Our target was a nucleotide-binding universal stress protein of the UspA family, from Solirubrobacter pauli.

Target sequence: MLGPHPARDHRALPFCAQTIIAPVTLAVDSLGAAATAAAFAGALGAELVLAGITPLVPFDIEHLLEDRLPRPLADQHILDRMVAERLEEVTSALAAGVRARTLLLRGSVGATLVKAAAATGADLIVVPLRDESEFPDRYVLHHSDVPVLVVPTRRTAFAG

The binder began as a 65-residue miniprotein with two helices.

Starting sequence: SRRLRRFLRALQDVYASTVQMIEDGEEAKRRKGKVSAAAERSLRILKRNRRALARMIEATKRELA

The predicted pose of the binder on its target:
Amino acid sequence: MLGPHPARDHRALPFCAQTIIAPVTLAVDSLGAAATAAAFAGALGAELVLAGITPLVPFDIEHLLEDRLPRPLADQHILDRMVAERLEEVTSALAAGVRARTLLLRGSVGATLVKAAAATGADLIVVPLRDESEFPDRYVLHHSDVPVLVVPTRRTAFAG
Amino acid sequence: SRRLRRFLRALQDVYASTVQMIEDGEEAKRRKGKVSAAAERSLRILKRNRRALARMIEATKRELA
């Protein structure tokens, strides 16, 4: 602990996390949060879970879409492939020794992330601070059972 | 960047498809006068996706600038 540091004085106690989860979405601001999560995972010797989250294209039950709505499975596939590519980019940029795994999930970012954190046993959630359009950080803060680290949306993503 | 332009085109294709699905769904709703709760939920999801895709497209265009 002190080096990783058990409780020793009042100035600072290192956060002890074993599993850190962060979202990877098609929004560029999620990459800064993923980079921060990776840095913490490396520093703490924790496992990093990168949760790729895409919008769900409603096609899950054909009978629910009895109307003339098209059901293009291809759109979901395109979105999934794009997020998978970003997951590969983040994974390829990880420092040596960072243990990471990836998930590919569909749904709203906040709710899906909280659910994934519970399912993976994450003890720290790292989220981007979204602008006014979508607040996954706000949803996560109200629904998380573990500490949440909010990362500003400045471009501090993986270099290159 | 060629990779970023390919990314943008894919987003725009999905956006156009999403817009078309919303238009088709609204037309079906208009013709039937009432649609199932599941269909209403799907339309709400598609409209949310349209907003998200529009923001992703704008962000990608800024990155290309």

The site combined a helical stretch of the target, from Pro72 to Arg86, with loops carrying Leu26, Leu56, Pro58 and Ser133. The binder's first helix lay mainly along the helical stretch, and its second met the loops. Nothing here was measured: the structures were predicted, and every binding outcome was inferred from them. Each variant was built on the working design, the best one up to that point, and compared with it.

## Variant 1

Against the starting design, Val35Asn/Asn49Gln/Arg55Glu was predicted to bind far more weakly. The binder's Asn49 had hydrogen-bonded to the backbone of target Leu56, and its Arg55 to target Ser133, while its Val35 had no steady partner. The longer glutamine may have overshot that backbone, but no reliable pose emerged to check this.

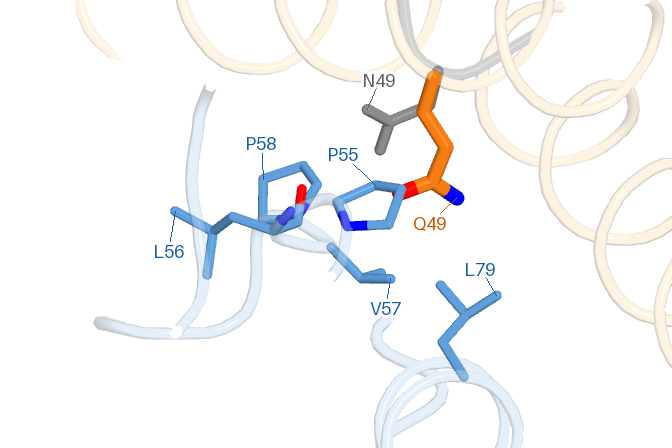
Asn49Gln laid onto the earlier pose near target Leu56 and Pro58, with the old side chain gray, the new one orange and target residues blue. Only one of the repeated predictions is pictured each time, with dashes for its possible hydrogen bonds; the discussion ignores those that don't recur across predictions.

## Variant 2

With Arg6Met/Ala10Leu/Ser42Gln, the modelled complex was much less stable. The binder settled into a different pose. Position 6 lost its salt bridge to target Glu85, position 42 left target Pro58, and position 10 moved from target Met82 to Leu26 and Pro55. Perhaps the larger side chains at 10 and 42 did not fit the original arrangement.

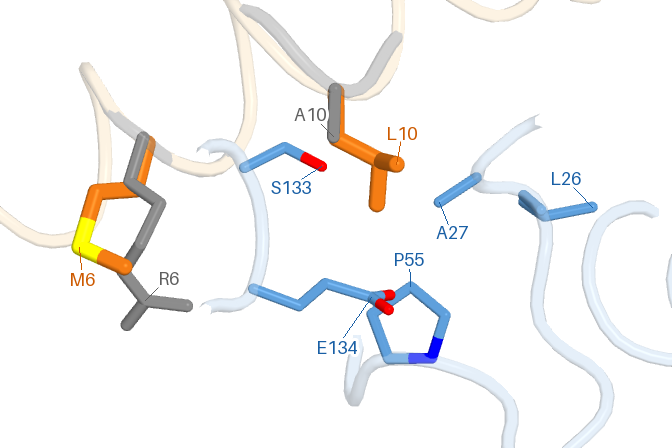
Ala10Leu and Arg6Met near target Leu26, Pro55 and Ser133, with the old binder laid onto the new pose.

## Variant 3

Bearing Phe7Thr/Met21Tyr/Arg55Leu, the binder was predicted to hold the target less strongly. The binder's Phe7 had covered target Leu26, Met82 and Arg86, whereas the small threonine reached only Met82. Leucine at 55 gave up the hydrogen bond to target Ser133. The new Tyr21 actually gained contacts, including hydrogen bonds to target Asp75 and the Arg71 backbone, so the cost probably lay elsewhere.

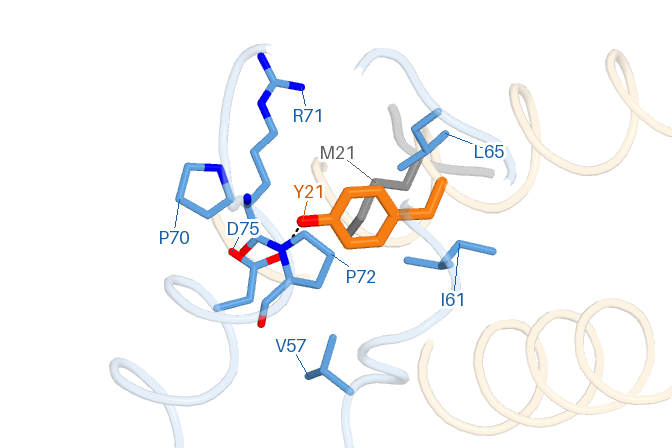
Met21Tyr beside target Leu65, Arg71, Pro72 and Asp75.

## Variant 4

The computed consequence of Phe7Ile/Leu11Arg/Arg31Lys was greatly weakened binding. The binder could no longer be placed with confidence. Its Phe7 and Leu11 had both rested on target Met82, so shrinking one and charging the other plausibly spoiled a nonpolar patch. Position 31 had made no lasting contact.

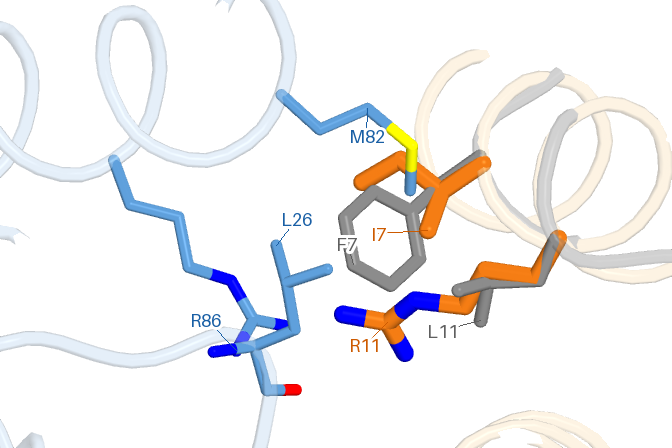
Phe7Ile and Leu11Arg laid onto the earlier pose, near target Leu26, Met82 and Arg86.

## Variant 5

Computationally, the binder carrying Leu53Ile/Arg55Asn bound comparably to the working design. Position 53 lost only a glancing touch on target Leu79. Asparagine at 55 dropped the hydrogen bond to target Ser133 and merely brushed Glu132, suggesting that this bond contributed little.

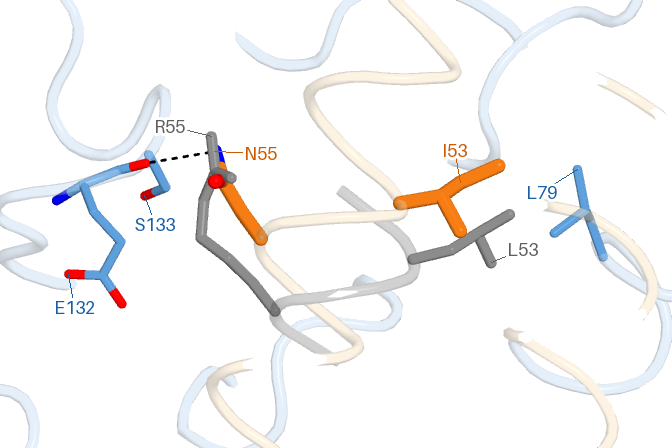
Arg55Asn and Leu53Ile with target Leu79, Glu132 and Ser133.

## Variant 6

Next came Met21Phe/Ala38Val, predicted to bind far more weakly than the working design. The binder's Met21 had lain against target Pro72, and its Ala38 had no regular partner. Phenylalanine lacks the hydroxyl with which tyrosine can bond to target Asp75, but without a dependable pose, the contacts could not explain so large a drop.

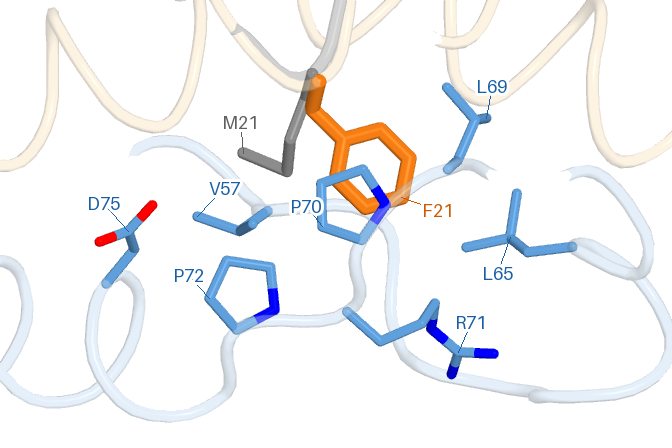
Met21Phe laid onto the earlier pose, near target Arg71, Pro72 and Asp75.

## Variant 7

Once the binder acquired Phe7Ile/Val14Trp/Val35Lys, the predicted complex became much less stable. No convincing pose remained. The binder's Val14 had nestled against target Asp75, Ile78 and Leu79, a space probably too small for tryptophan. Isoleucine again removed the ring at position 7, while position 35 had been clear of the target.

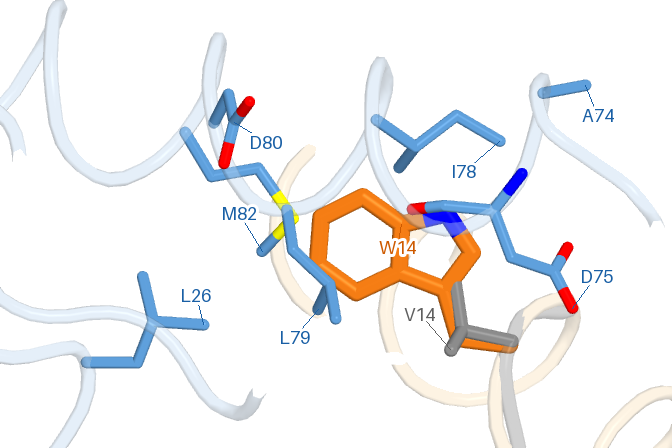
Val14Trp laid onto the earlier pose, near target Asp75, Ile78 and Leu79.

## Variant 8

Carrying Glu27Phe/Arg48Leu, the binder was expected to grip the target far less strongly. Its position became uncertain. Leucine could not replace the salt bridge from binder Arg48 to target Glu134, and phenylalanine put a greasy ring at position 27, which had no steady target contact. Either could have contributed.

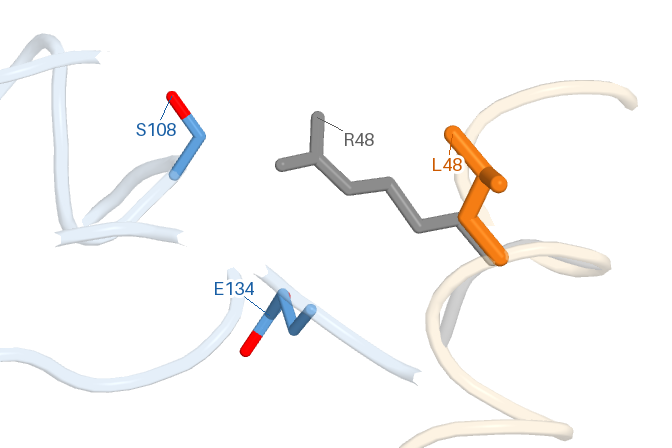
Arg48Leu laid onto the earlier pose, near target Ser108 and Glu134.

## Variant 9

The predicted consequence of Phe7Tyr/Arg55Glu was preserved binding. Tyrosine stayed on target Met82 and Arg86, though it lost Leu26. Glutamate at 55 still hydrogen-bonded to target Ser133, despite sitting against the like-charged Glu132. Because this charge reversal was tolerated here, the other replacements became likelier culprits in variant 1.

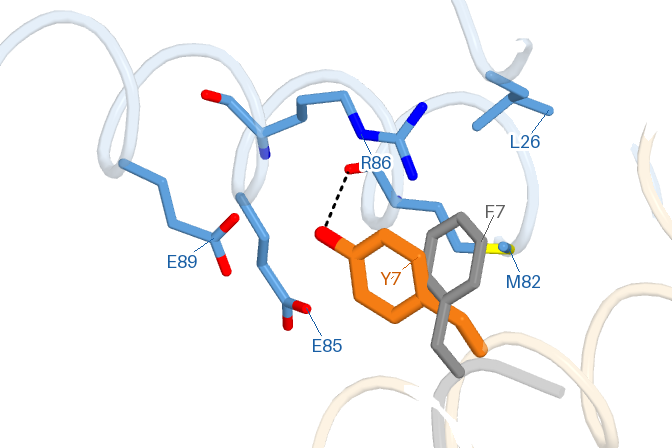
Phe7Tyr among target Leu26, Met82, Glu85 and Arg86.

## Variant 10

In the calculations, Phe7Met/Ala10Ile bound about as well as the working design. Methionine kept target Met82 and Arg86 and traded Leu26 for Val28, while isoleucine stayed on Met82. The binder's Leu11 picked up target Leu26, and its Asn49 gained target Pro55. A long, flexible, nonpolar side chain could apparently stand in for the ring, at least in this pairing.

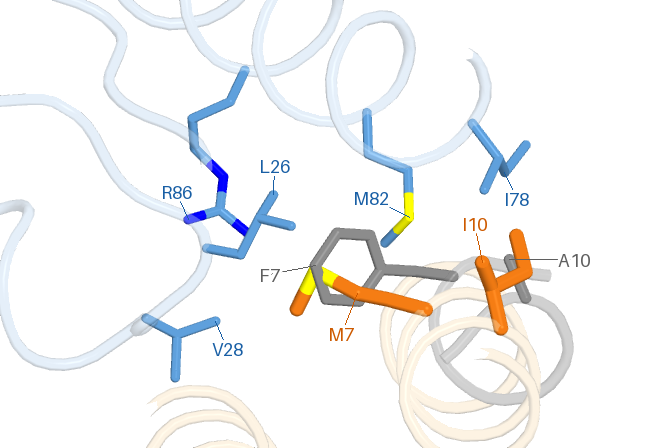
Phe7Met and Ala10Ile near target Leu26, Val28, Met82 and Arg86.

## Variant 11

Set against the working design, Leu11Trp/Val14Lys was predicted to bind much more weakly. The model offered no trustworthy pose. Both positions had faced nonpolar target side chains, Met82 for position 11 and Ile78 and Leu79 for position 14. Excess bulk and a buried charge were plausible causes, even with target Asp75 close by.

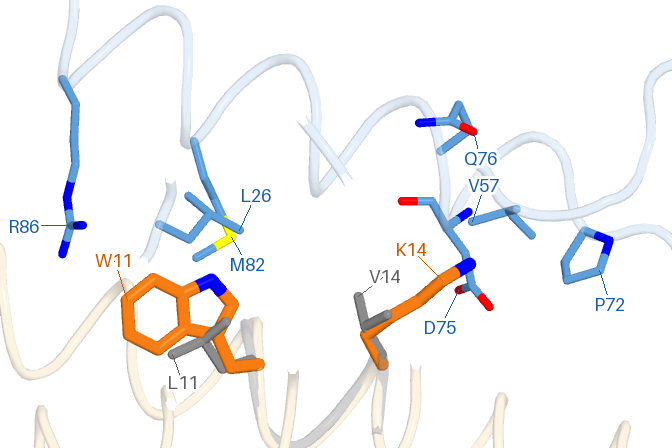
Val14Lys and Leu11Trp laid onto the earlier pose, near target Leu26, Asp75 and Met82.

## Variant 12

With Val14Ile/Met21Tyr, the complex was predicted to be more stable, and this became the working design. Isoleucine, one carbon larger than valine, packed against target Ile78 and Leu79. Where methionine had met only target Pro72, tyrosine also reached Ile61 and Arg71, and hydrogen-bonded to Asp75 and the Arg71 backbone. A ring with a polar tip seemed to suit this mixed surface, although the two replacements could not be credited separately.

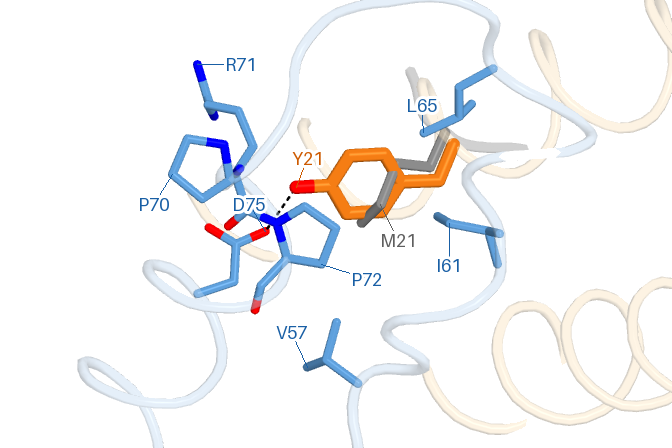
Met21Tyr against target Ile61, Arg71, Pro72 and Asp75.

## Variant 13

Bearing Tyr21Val/Asn49Val/Glu63Leu, the binder held the target far less strongly in the model. No pose could be trusted. Valine side chains could supply neither the hydrogen bonds of binder Tyr21 to target Arg71 and Asp75 nor that of binder Asn49 to target Leu56, so both helices probably lost an anchor. Position 63 had only grazed target Val28.

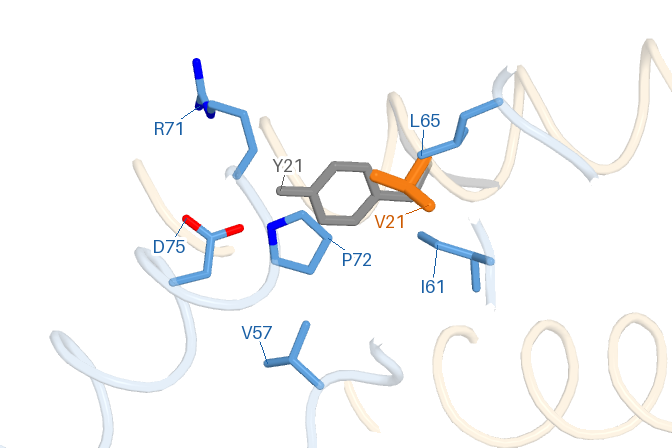
Tyr21Val laid onto the earlier pose, near target Arg71, Pro72 and Asp75.

## Variant 14

For Tyr21Asp/Gly25Phe, the computed consequence was essentially unchanged binding. The pose, however, was different. Position 21 abandoned target Pro72 and Asp75 for a salt bridge with Arg86, and position 25 lost its faint touch on target Leu64 and Leu65. This said little about aspartate in the original pose, and the working design kept its tyrosine.

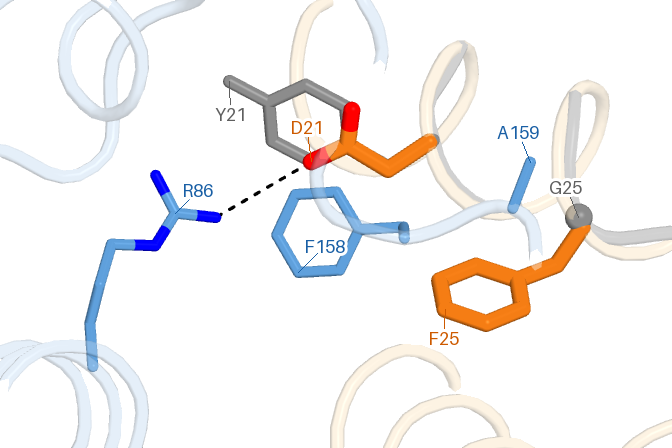
Tyr21Asp and Gly25Phe with target Arg86, Phe158 and Ala159, the old binder laid onto the new pose.

## Variant 15

Computationally, the binder carrying Arg48His/Arg55Thr bound on a par with the working design. By now the binder's Arg48 only skimmed target Ser108, and histidine packed against it. Threonine at 55 gave up packing on target Glu132 and the bond to Ser133, while the binder's Arg6 and Phe7 gained contacts with target Glu85. Neither replaced arginine seemed essential.

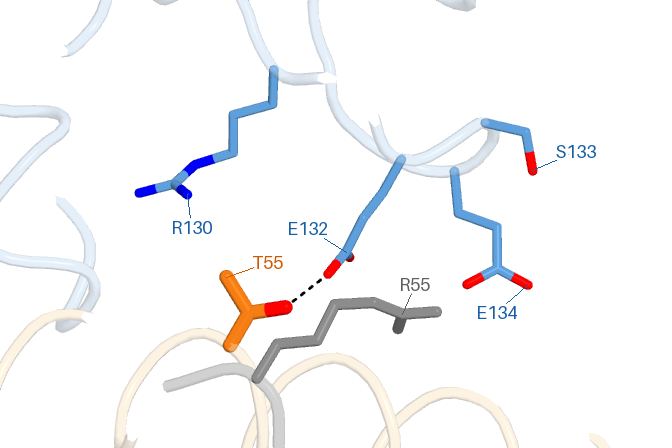
Arg55Thr near target Arg130, Glu132 and Ser133.

## Variant 16

Compared with the working design, Ala28Val/Arg55Phe/Ala59Asn was predicted to bind more tightly, and it took over that role. Position 55 left target Glu132 and Ser133 to pack against Ala27 and Arg130. Position 59, which had scarcely reached target Val28, now packed on Ala27 and Val28 and hydrogen-bonded to the Asp29 backbone. Position 28 still only brushed target Leu64.

Elsewhere, the binder's Arg3 and Arg6 gained salt bridges to target Glu85, and its Phe7 packed against that residue too. A fuller grip on the target's Ala27 region plausibly helped, but the replacements' shares remained unresolved.

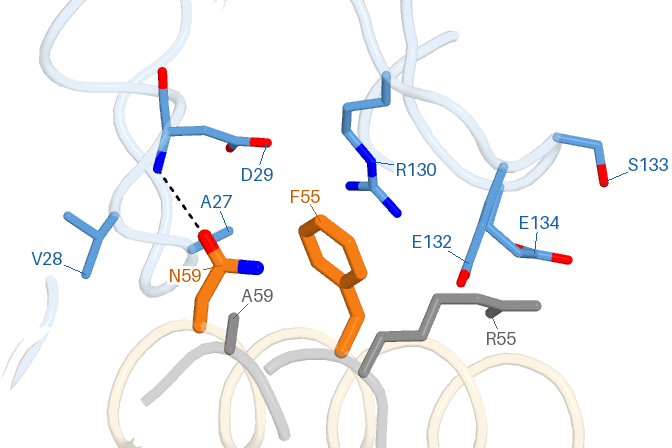
Arg55Phe and Ala59Asn beside target Ala27, Val28, Asp29 and Arg130.

## Variant 17

When the binder took on Phe7Tyr/Asn49Glu, the expected complex was much less stable. It had no well-defined pose. Tyrosine at 7 had been tolerated in variant 9, on an earlier design, so suspicion fell on position 49. There, asparagine had packed on target Pro55 and bonded to the Leu56 backbone; glutamate is longer and charged, and normally cannot donate a hydrogen bond.

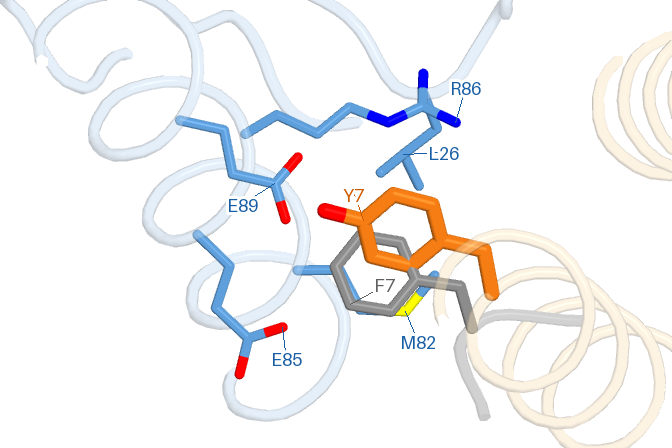
Phe7Tyr near target Leu26, Met82, Glu85 and Arg86.

## Variant 18

Carrying Leu4Phe/Leu11Ile, the binder was predicted to bind less strongly. Position 4 made only marginal contact with target Arg86, before and after. The binder's Leu11 had spanned target Leu26 and Met82, but isoleucine hardly reached Met82, and binder Arg48 also came off target Ser108. Isoleucine branches nearer the backbone, so shape probably mattered as well as greasiness.

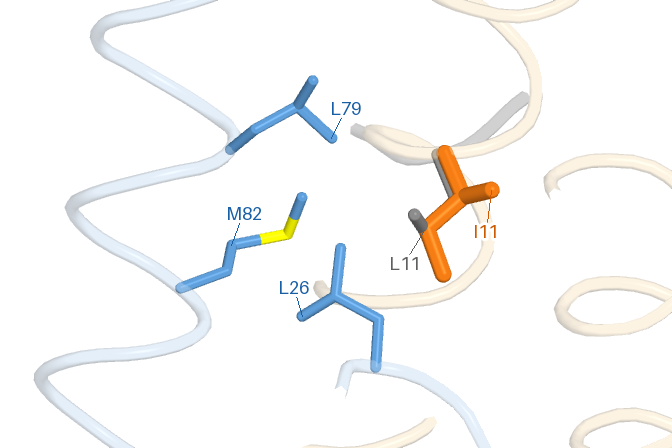
Leu11Ile near target Leu26, Leu79 and Met82.

## Variant 19

The modelled consequence of Ala38His/Asn49Trp/Phe55Asn was sharply weakened binding. Tryptophan at 49 spread over target Pro55, Val57, Pro58 and Leu79 but lost the backbone hydrogen bond. Position 55 let go of target Ala27 and Arg130, and position 38 remained without a partner. Farther away, binder Tyr21 lost target Pro72 and Asp75, and binder Ser42 lost target Pro58, as though the bulky ring had levered the interface apart.

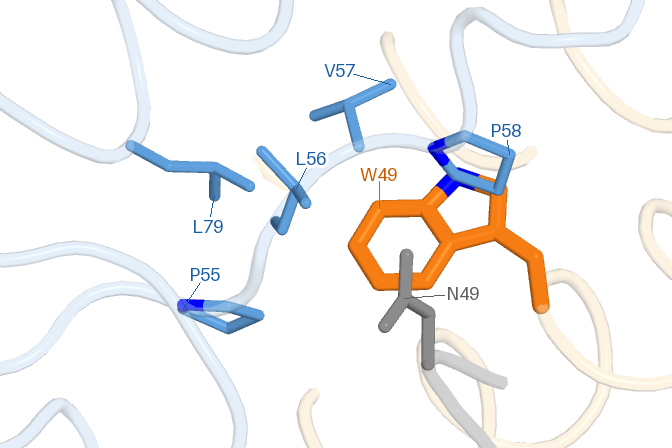
Asn49Trp against target Pro55, Leu56, Pro58 and Leu79.

## The resulting design

The best design overall was variant 16, carrying Val14Ile/Met21Tyr/Ala28Val/Arg55Phe/Ala59Asn relative to the start. It was predicted to bind far better than the starting design, with a confidently modelled interface.

Final sequence: SRRLRRFLRALQDIYASTVQYIEDGEEVKRRKGKVSAAAERSLRILKRNRRALAFMIENTKRELA

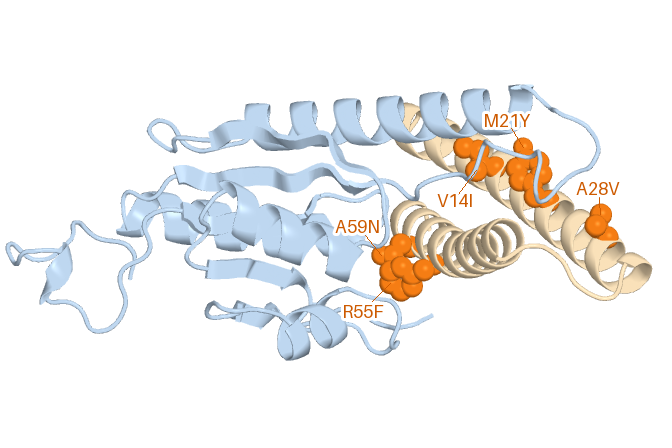
The whole final complex, with the target pale blue, the binder pale orange and side chains that differ from the start as orange spheres.

So what did this target want? On the binder's first helix, the predictions favored a closely fitted nonpolar face over target Leu26, Ile78, Leu79 and Met82: phenylalanine or a similarly long side chain at 7, leucine at 11 and isoleucine at 14. They favored tyrosine at 21, packing on target Pro72 and bonding to Asp75, with arginines at 3 and 6 facing target Glu85.

On the second helix, they favored asparagine at 49, bonded to the target's Leu56 backbone; every variant that replaced it fared far worse, though none changed it alone. Binder Ser42, Ile45 and Leu46 gathered around target Pro58, and binder Met56 covered target Leu26, Ala27 and Pro55. Position 55 was permissive, but the favored combination paired phenylalanine there with asparagine at 59, against target Ala27 to Asp29.

Bearing in mind that replacements always came in groups, the predictions argued against short, branched side chains at 7, against charge or tryptophan at 11 and 14, and against giving up the backbone hydrogen bond at 49, even for broader packing.